The target is a periplasmic or exported protein from Gammaproteobacteria.

Target sequence: MKRVYWVLAFLFFSFQGIAASIQTVSKLQFGKQWAFNREEVMLDCRSDGALFVINPSTLMQYPLNDRATQLMVSNKVIATSLNKILLDDPEHSNQKMSIEPFQKAALALCDNTRDKK

Starting nanobody, numbered sequentially along the chain: EVQLVESGGGLVQPGRSLTLSCAASGFTISNTRMTWYRQAPGKQRELVAFIVRGRIAYADSVKGRFTISRDNAKNSIYLQMNSLRPEDTALYYCAAFIIPGGDDANAYEYWGQGTQVTVSS

Folding the sequences together gives this model.
């Protein structure tokens, strides 16, 4: 029952208003599951559930799920194909690395931002 | 009706500063992803900076020189551009990721008409 002092140490910082729809992730965090040709990317979950990977240097966006792909192909956002930054799977010739770990991580960002109104 | 109105562009010498403004109406910017884009003549449109809630990102080409900010009370975002270079010459657009009427099926990125920045020696 240590609830009281956690409130103060917490933070409640306001940073709730920053319930992040964007998070930087790195090759170090994902190890062998890392799928991108960069050491870091940002994961982005839009309020409509579209998921993107973002190059933190150029801010170019790459669709990470079907909804984001639909936005791209219908010219509703500026983005380009995710395959341009995906690594080949060393265990399976002619296949790209799995993106499922990143889809899951990105989707979790929206869960943090959609619990109000 | 959603509107984004950019202002503050102009002709400046290299090394000078400008502040761009984007006034939004028809929606509240406080929880909206807001982005500055630019398009130079003959080039593809590129992202410059964005702000969503408390997260800010910059393209490396402007990092350290440009600062995006948000004023929720004025429903506006700004782009402070310092140490301007000729390669910053472009039409600068404000954009917002909008879900009109709260209907996810209508989600899209809405764009203003842009404001011209010209950096010339």
């Amino acid at each position: 029952m240590k609830r009281v002092y956690w409130v103060l140490a917490f933070l409640f910082f306001s940073f709730q208003g920053i319930a992040a729809s964007i998070q930087t992730v790195s090759k170090l965090q994902f190890g062998k599951q890392w799928a991108f040709n960069r050491e870091e990317v940002m994961l982005d979950c839009r309020s409509d559930g579209a998921l993107f990977v973002i190059n933190p240097s150029t801010l170019m966006q790459y669709p990470l799920n079907d909804r984001a792909t639909q936005l791209m192909v219908s010219n509703k956002v500026i983005a380009t194909s995710l395959n341009k930054i995906l690594l080949d799977d060393p265990e399976h010739s002619n296949q790209k690395m799995s993106i499922e770990p990143f889809q899951k991580a990105a989707l979790a960002l929206c869960d943090n931002t959609r619990d109000k109104k | 009706e959603v509107q984004l109105v950019e202002s503050g562009g102009g002709l400046v010498q290299p090394g000078r500063s400008l502040t761009l403004s984007c006034a939004a109406s028809g929606f509240t910017i406080s929880n909206t992803r807001m982005t500055w884009y630019r398009q130079a003549p003959g080039k593809q449109r590129e992202l410059v900076a964005f702000i969503v809630r408390g997260r800010i990102a910059y393209a490396d080409s402007v990092k350290g020189r440009f600062t995006i900010s948000r004023d929720n009370a004025k429903n506006s975002i700004y782009l402070q551009m310092n140490s301007l270079r000729p390669e910053d010459t472009a039409l600068y657009y404000c954009a917002a990721f909008i879900i009109p009427g709260g209907d996810d099926a209508n989600a899209y990125e809405y764009w203003g008409q842009g404001t011209q920045v010209t950096v010339s020696s």

All structures and binding outcomes here are computed predictions rather than measurements.

The first step was Y58F in CDR2, and the predicted binding call was essentially no change. The tyrosine only grazed target P56, S57 and L59, and phenylalanine still brushed P56 and L59. The hydroxyl apparently contributed little at this edge of the interface, so the starting sequence remained the working design.

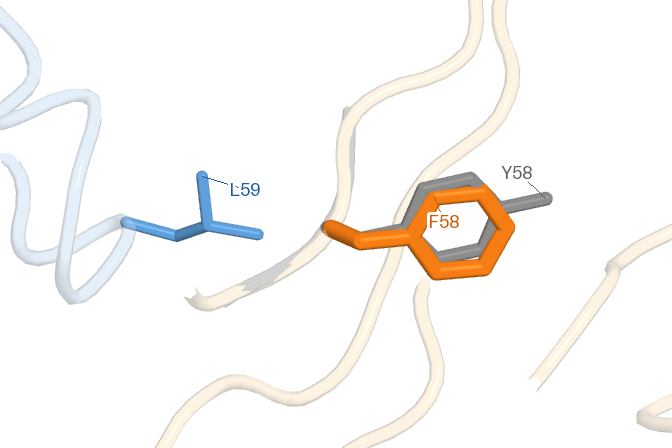
Y58F beside target L59, with the old side chain in gray, the new one in orange and the target in blue. These views use one predicted model apiece and draw its polar contacts as dashes; the text goes by what most predictions agree on, which may be fewer bonds.

Swapping in E109T in CDR3 left the nanobody a far weaker predicted binder. E109 had made a backbone-to-backbone hydrogen bond with target K76, while the variant had no reliable pose to inspect. Threonine has the same backbone groups, so the trouble may have been its branching near the main chain or the loss of negative charge beside a lysine.

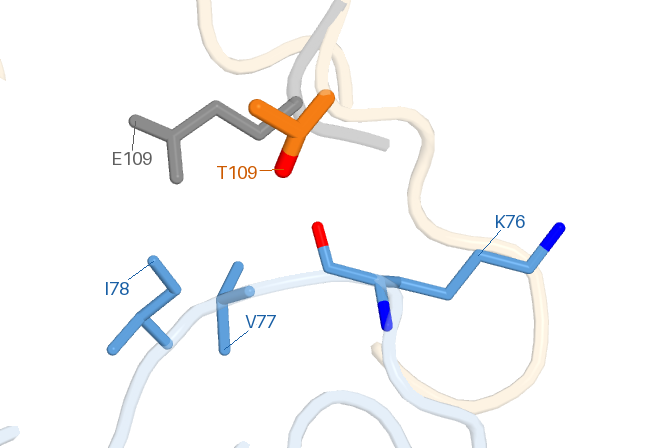
E109T laid onto the earlier design's pose, near target K76, V77 and I78.

In silico, the affinity of the CDR1 variant R33S fell far below that of the working design. R33 had formed a salt bridge with target D44 and rested against target R46, despite their like charges. With serine, the complex could not be modelled with confidence. Such a short, neutral side chain probably replaced neither the charge pairing nor the packing.

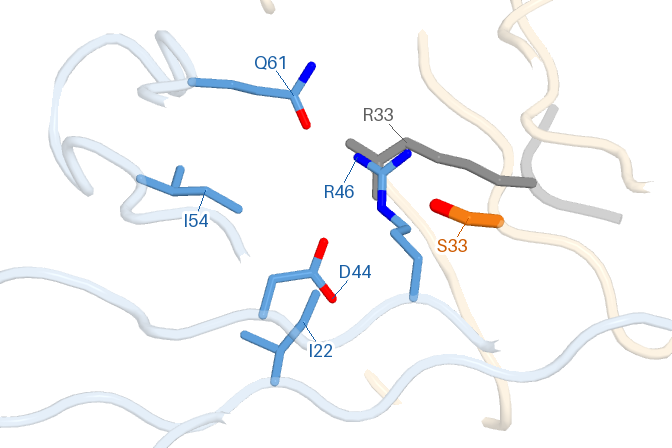
R33S with target I22, D44, R46, I54 and Q61.

When E109D was introduced into CDR3, predicted binding improved greatly. Aspartate kept the backbone hydrogen bond to target K76 and added packing against V77 in the same target loop. It carries glutamate's charge on a side chain one methylene shorter, which, taken with the threonine result, suggested that a compact acidic residue suited this spot. E109D became part of the working design.

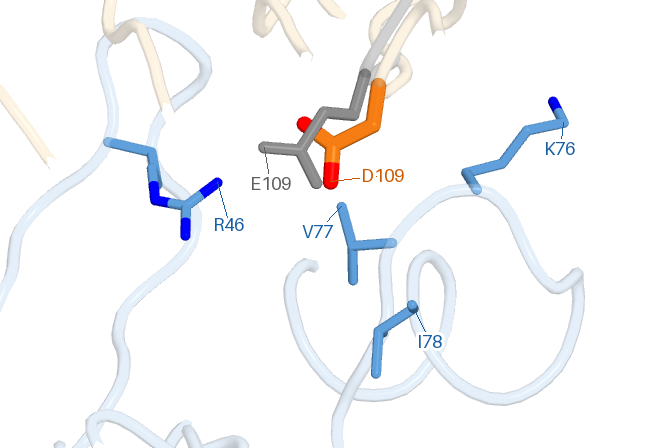
E109D with target R46, K76, V77 and I78.

The binder bearing R33A was predicted to stick far worse than the new working design. Alanine could not supply the salt bridge to target D44 or the long side chain that had lain against target R46, and no dependable pose emerged. Both a small polar and a small nonpolar replacement had now fared badly, pointing to a need for arginine's charge, its reach or both.

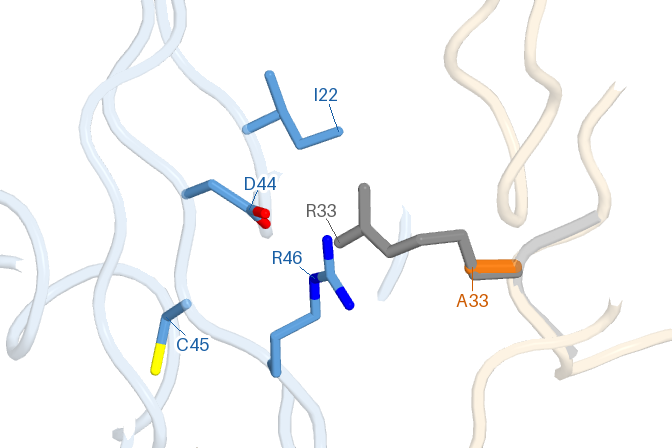
R33A laid onto the earlier design's pose, near target I22, D44, C45 and R46.

When it came to F97V in CDR3, modelled binding got much worse. The phenylalanine had nestled among target R46, D48, L71 and V77, touching a strand, a helix and two loops at once. The valine variant could not be placed convincingly on the target. Valine is also hydrophobic, but it was probably too small to span that site.

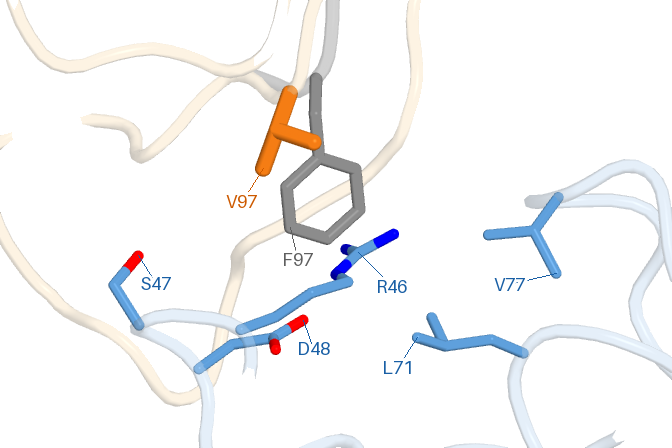
F97V among target R46, S47, D48, L71 and V77.

For F97K, the computed call was a large loss, again without a trustworthy pose. Lysine has more reach than valine and could in principle pair with target D48. However, it lacks the ring's broad face and would bring a positive charge near target R46 and the nonpolar L71 and V77. The two mutations together suggested that aromatic bulk mattered here, and F97 stayed.

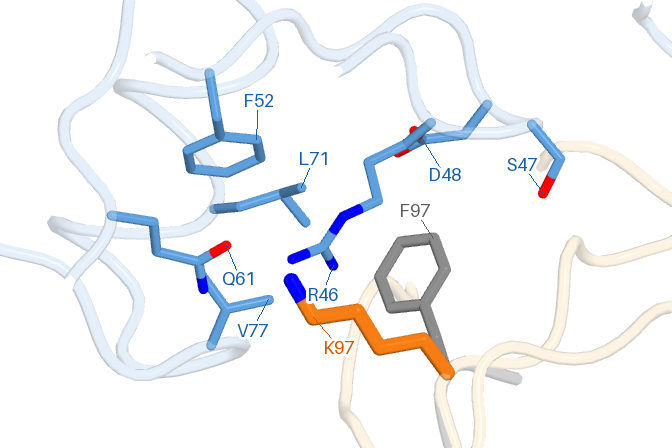
F97K laid onto the earlier design's pose, with surrounding target residues including R46, D48, L71 and V77.

Putting A107N into CDR3 made for a much weaker binder in the prediction. The alanine had sat against target D48, and with asparagine the binding arrangement became uncertain. A larger, polar amide may not have fitted where a methyl group did, although there were no reliable new contacts to confirm that.

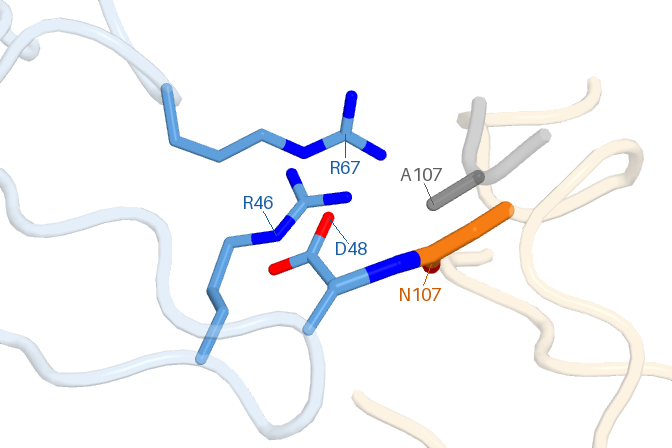
A107N near target R46, D48 and R67.

Y58F came up again, now alongside E109D, and its computed affinity was on par with the working design. Either ring made only glancing contact with target P56 and L59. As before, the hydroxyl seemed to matter little, and the tyrosine was retained.

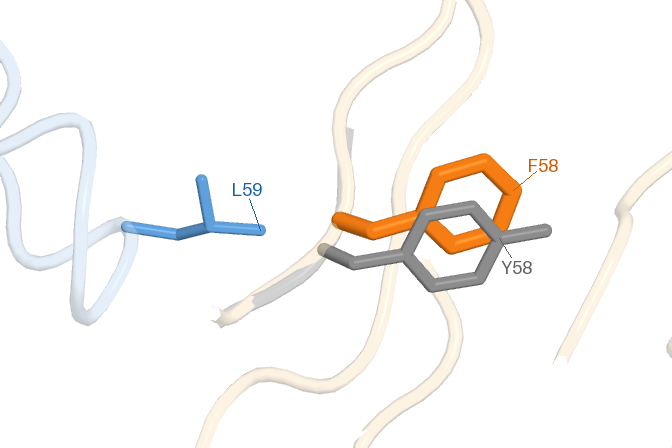
Y58F next to target L59.

With D104P introduced into CDR3, predicted binding improved. The aspartate had packed against target D48, hydrogen-bonded through its backbone to target R67 and formed a salt bridge with target R114. Proline kept the first two interactions and gave up the salt bridge, so the contacts alone did not explain the gain. One possibility is that its ring, which restricts backbone rotation, helped hold the loop in its bound shape. D104P was carried forward with E109D.

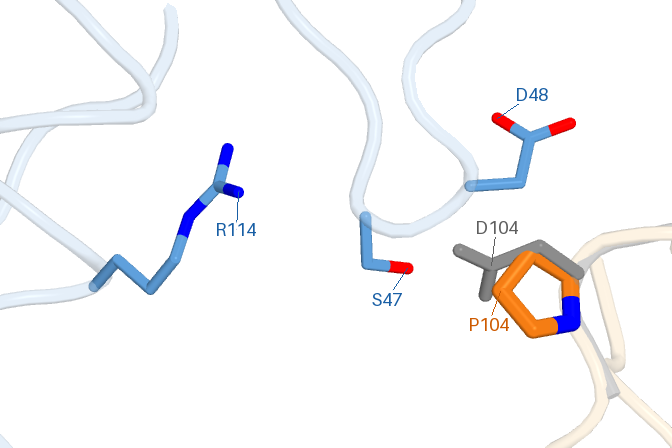
D104P with target S47, D48 and R114.

The nanobody carrying A57G in CDR2 was expected to hold the target less well than the working design. Alanine had packed against target M42 and L59, whereas glycine only skimmed L59. Nearby, binder F50 traded its contact with target I54 for one with M42. The methyl group probably helped fill this hydrophobic patch, and glycine's flexibility may have added to the cost.

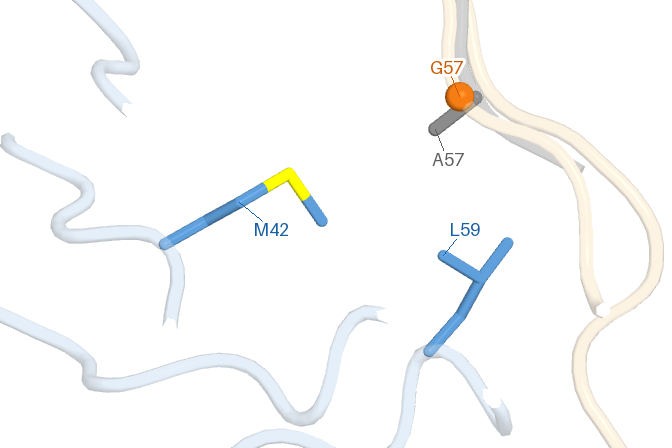
A57G beside target M42 and L59.

As for I29V in CDR1, predicted binding stayed about where it was. Neither isoleucine nor valine made a persistent contact with the target, so trimming one carbon had little to act on at the interface. The mutation was not kept.

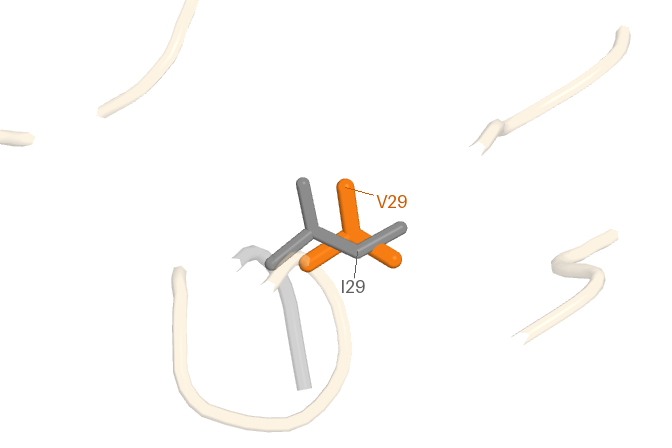
I29V, with no target residue close enough to be drawn.

The modelled verdict on A59L in CDR2 was no real change. Both side chains leaned on T58 in a target loop, and the larger leucine picked up no additional partner. There appeared to be room for extra bulk but no reward for it, so the working design kept alanine.

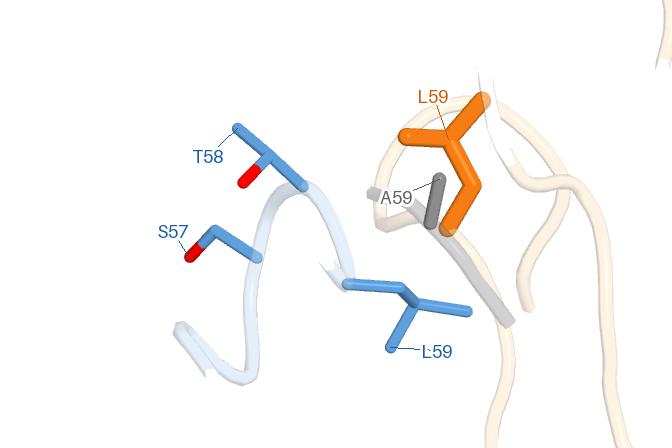
A59L with target S57, T58 and L59.

Swapping in Y108R in CDR3 produced a stronger predicted binder. Tyrosine had packed against target K76, and arginine did the same, which left the improvement unexplained by the contacts. Charge alone would argue against putting arginine beside lysine, but their aliphatic stems can touch while the charged tips point apart, and that may have happened here. Y108R joined D104P and E109D in the working design.

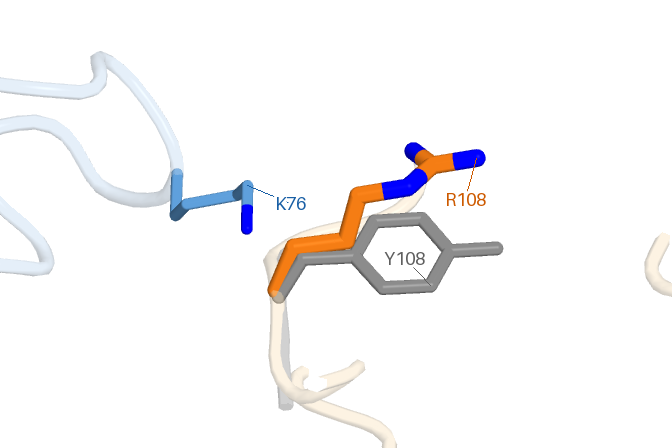
Y108R beside target K76, with the old binder laid onto the new pose.

In silico, affinity declined for the CDR2 variant F50Y. Phenylalanine had contacted target I22, M42, I54 and L59, while tyrosine held on to only I22 and L59. Binder R55 also lost its hydrogen bond to the backbone of target I22, and binder A57 lost its packing against target M42. A hydroxyl is costly to bury among nonpolar side chains, and accommodating it probably shifted the neighbouring CDR2 residues. F50 was retained.

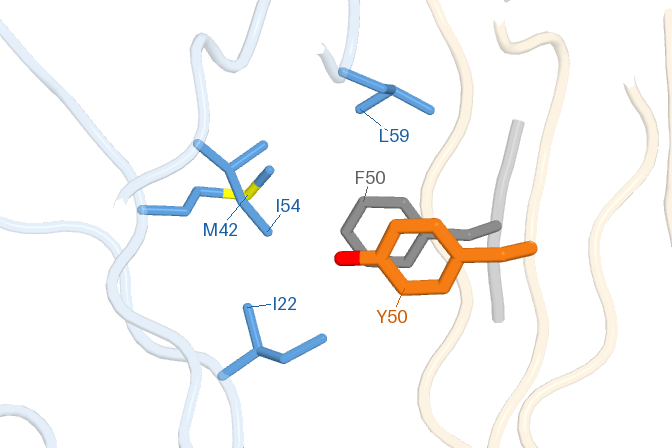
F50Y among target I22, M42, I54 and L59.

When R55T was made in CDR2, computed binding remained about the same. Arginine's hydrogen bond to the backbone of target I22 gave way to threonine packing against that residue. Either the new contact offset the old one, or the hydrogen bond had been worth little. The working design kept R55.

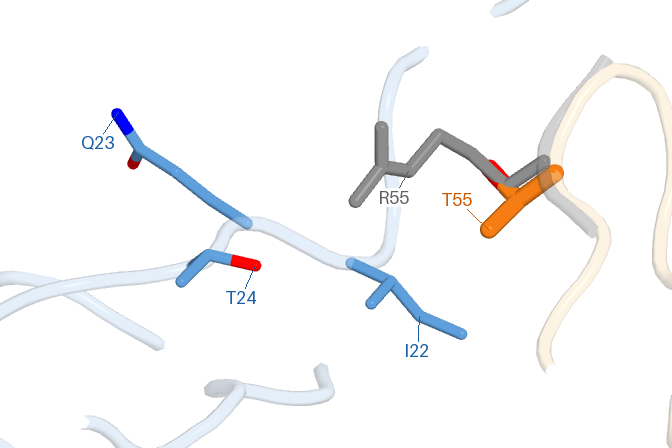
R55T alongside target I22, Q23 and T24.

The binder with G26N in CDR1 was predicted to stick about as well as the working design. Neither residue engaged the target consistently, and the loop apparently tolerated a side chain in place of glycine. The mutation was left out.

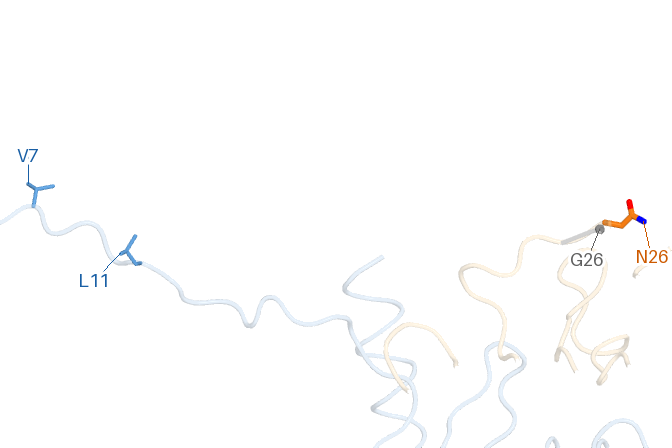
G26N with target V7 and L11.

With S30T, also in CDR1, modelled binding was essentially unmoved. Serine had no lasting contact with the target, and threonine's extra methyl group did not create one, so S30 stayed.

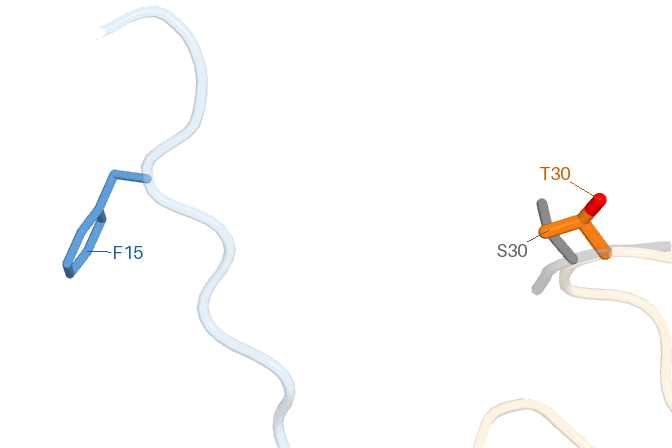
S30T with target F15.

The best design overall combined D104P, Y108R and E109D, all in CDR3. It ranked far above the start in predicted binding, and its interface was modelled with confidence.

Final sequence: EVQLVESGGGLVQPGRSLTLSCAASGFTISNTRMTWYRQAPGKQRELVAFIVRGRIAYADSVKGRFTISRDNAKNSIYLQMNSLRPEDTALYYCAAFIIPGGDPANARDYWGQGTQVTVSS

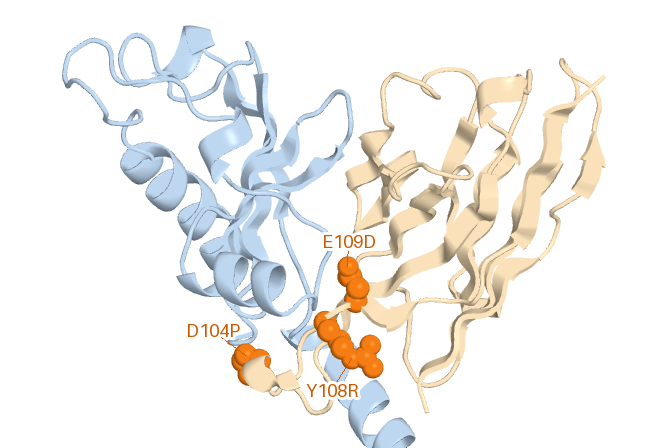
The whole final complex, with the target in pale blue, the binder in pale orange and the side chains from D104P, Y108R and E109D as orange spheres.

For this target, the predictions favored a long, positive side chain at binder position 33 to pair with target D44, and phenylalanine at two sites. Binder F97 sat among target R46, D48, L71 and V77, while binder F50, helped by the methyl of A57, covered the target's hydrophobic patch of I22, M42, I54 and L59. Along CDR3, they favored proline at 104 and a small alanine at 107 against target D48, then arginine at 108 and aspartate at 109 against the target's K76 loop. The framework also took part, with binder Y37, R45 and W111 on target I78 and binder D60 hydrogen-bonded to target S57, although no mutation tested those positions.

The changes to avoid, by the same predictions, were small neutral residues at binder position 33, valine or lysine at 97, asparagine at 107 and threonine at 109. An added hydroxyl at 50 or glycine at 57 carried a smaller but clear cost. Binder positions 26, 29, 30, 55, 58 and 59 accepted the substitutions tried with little effect on predicted binding.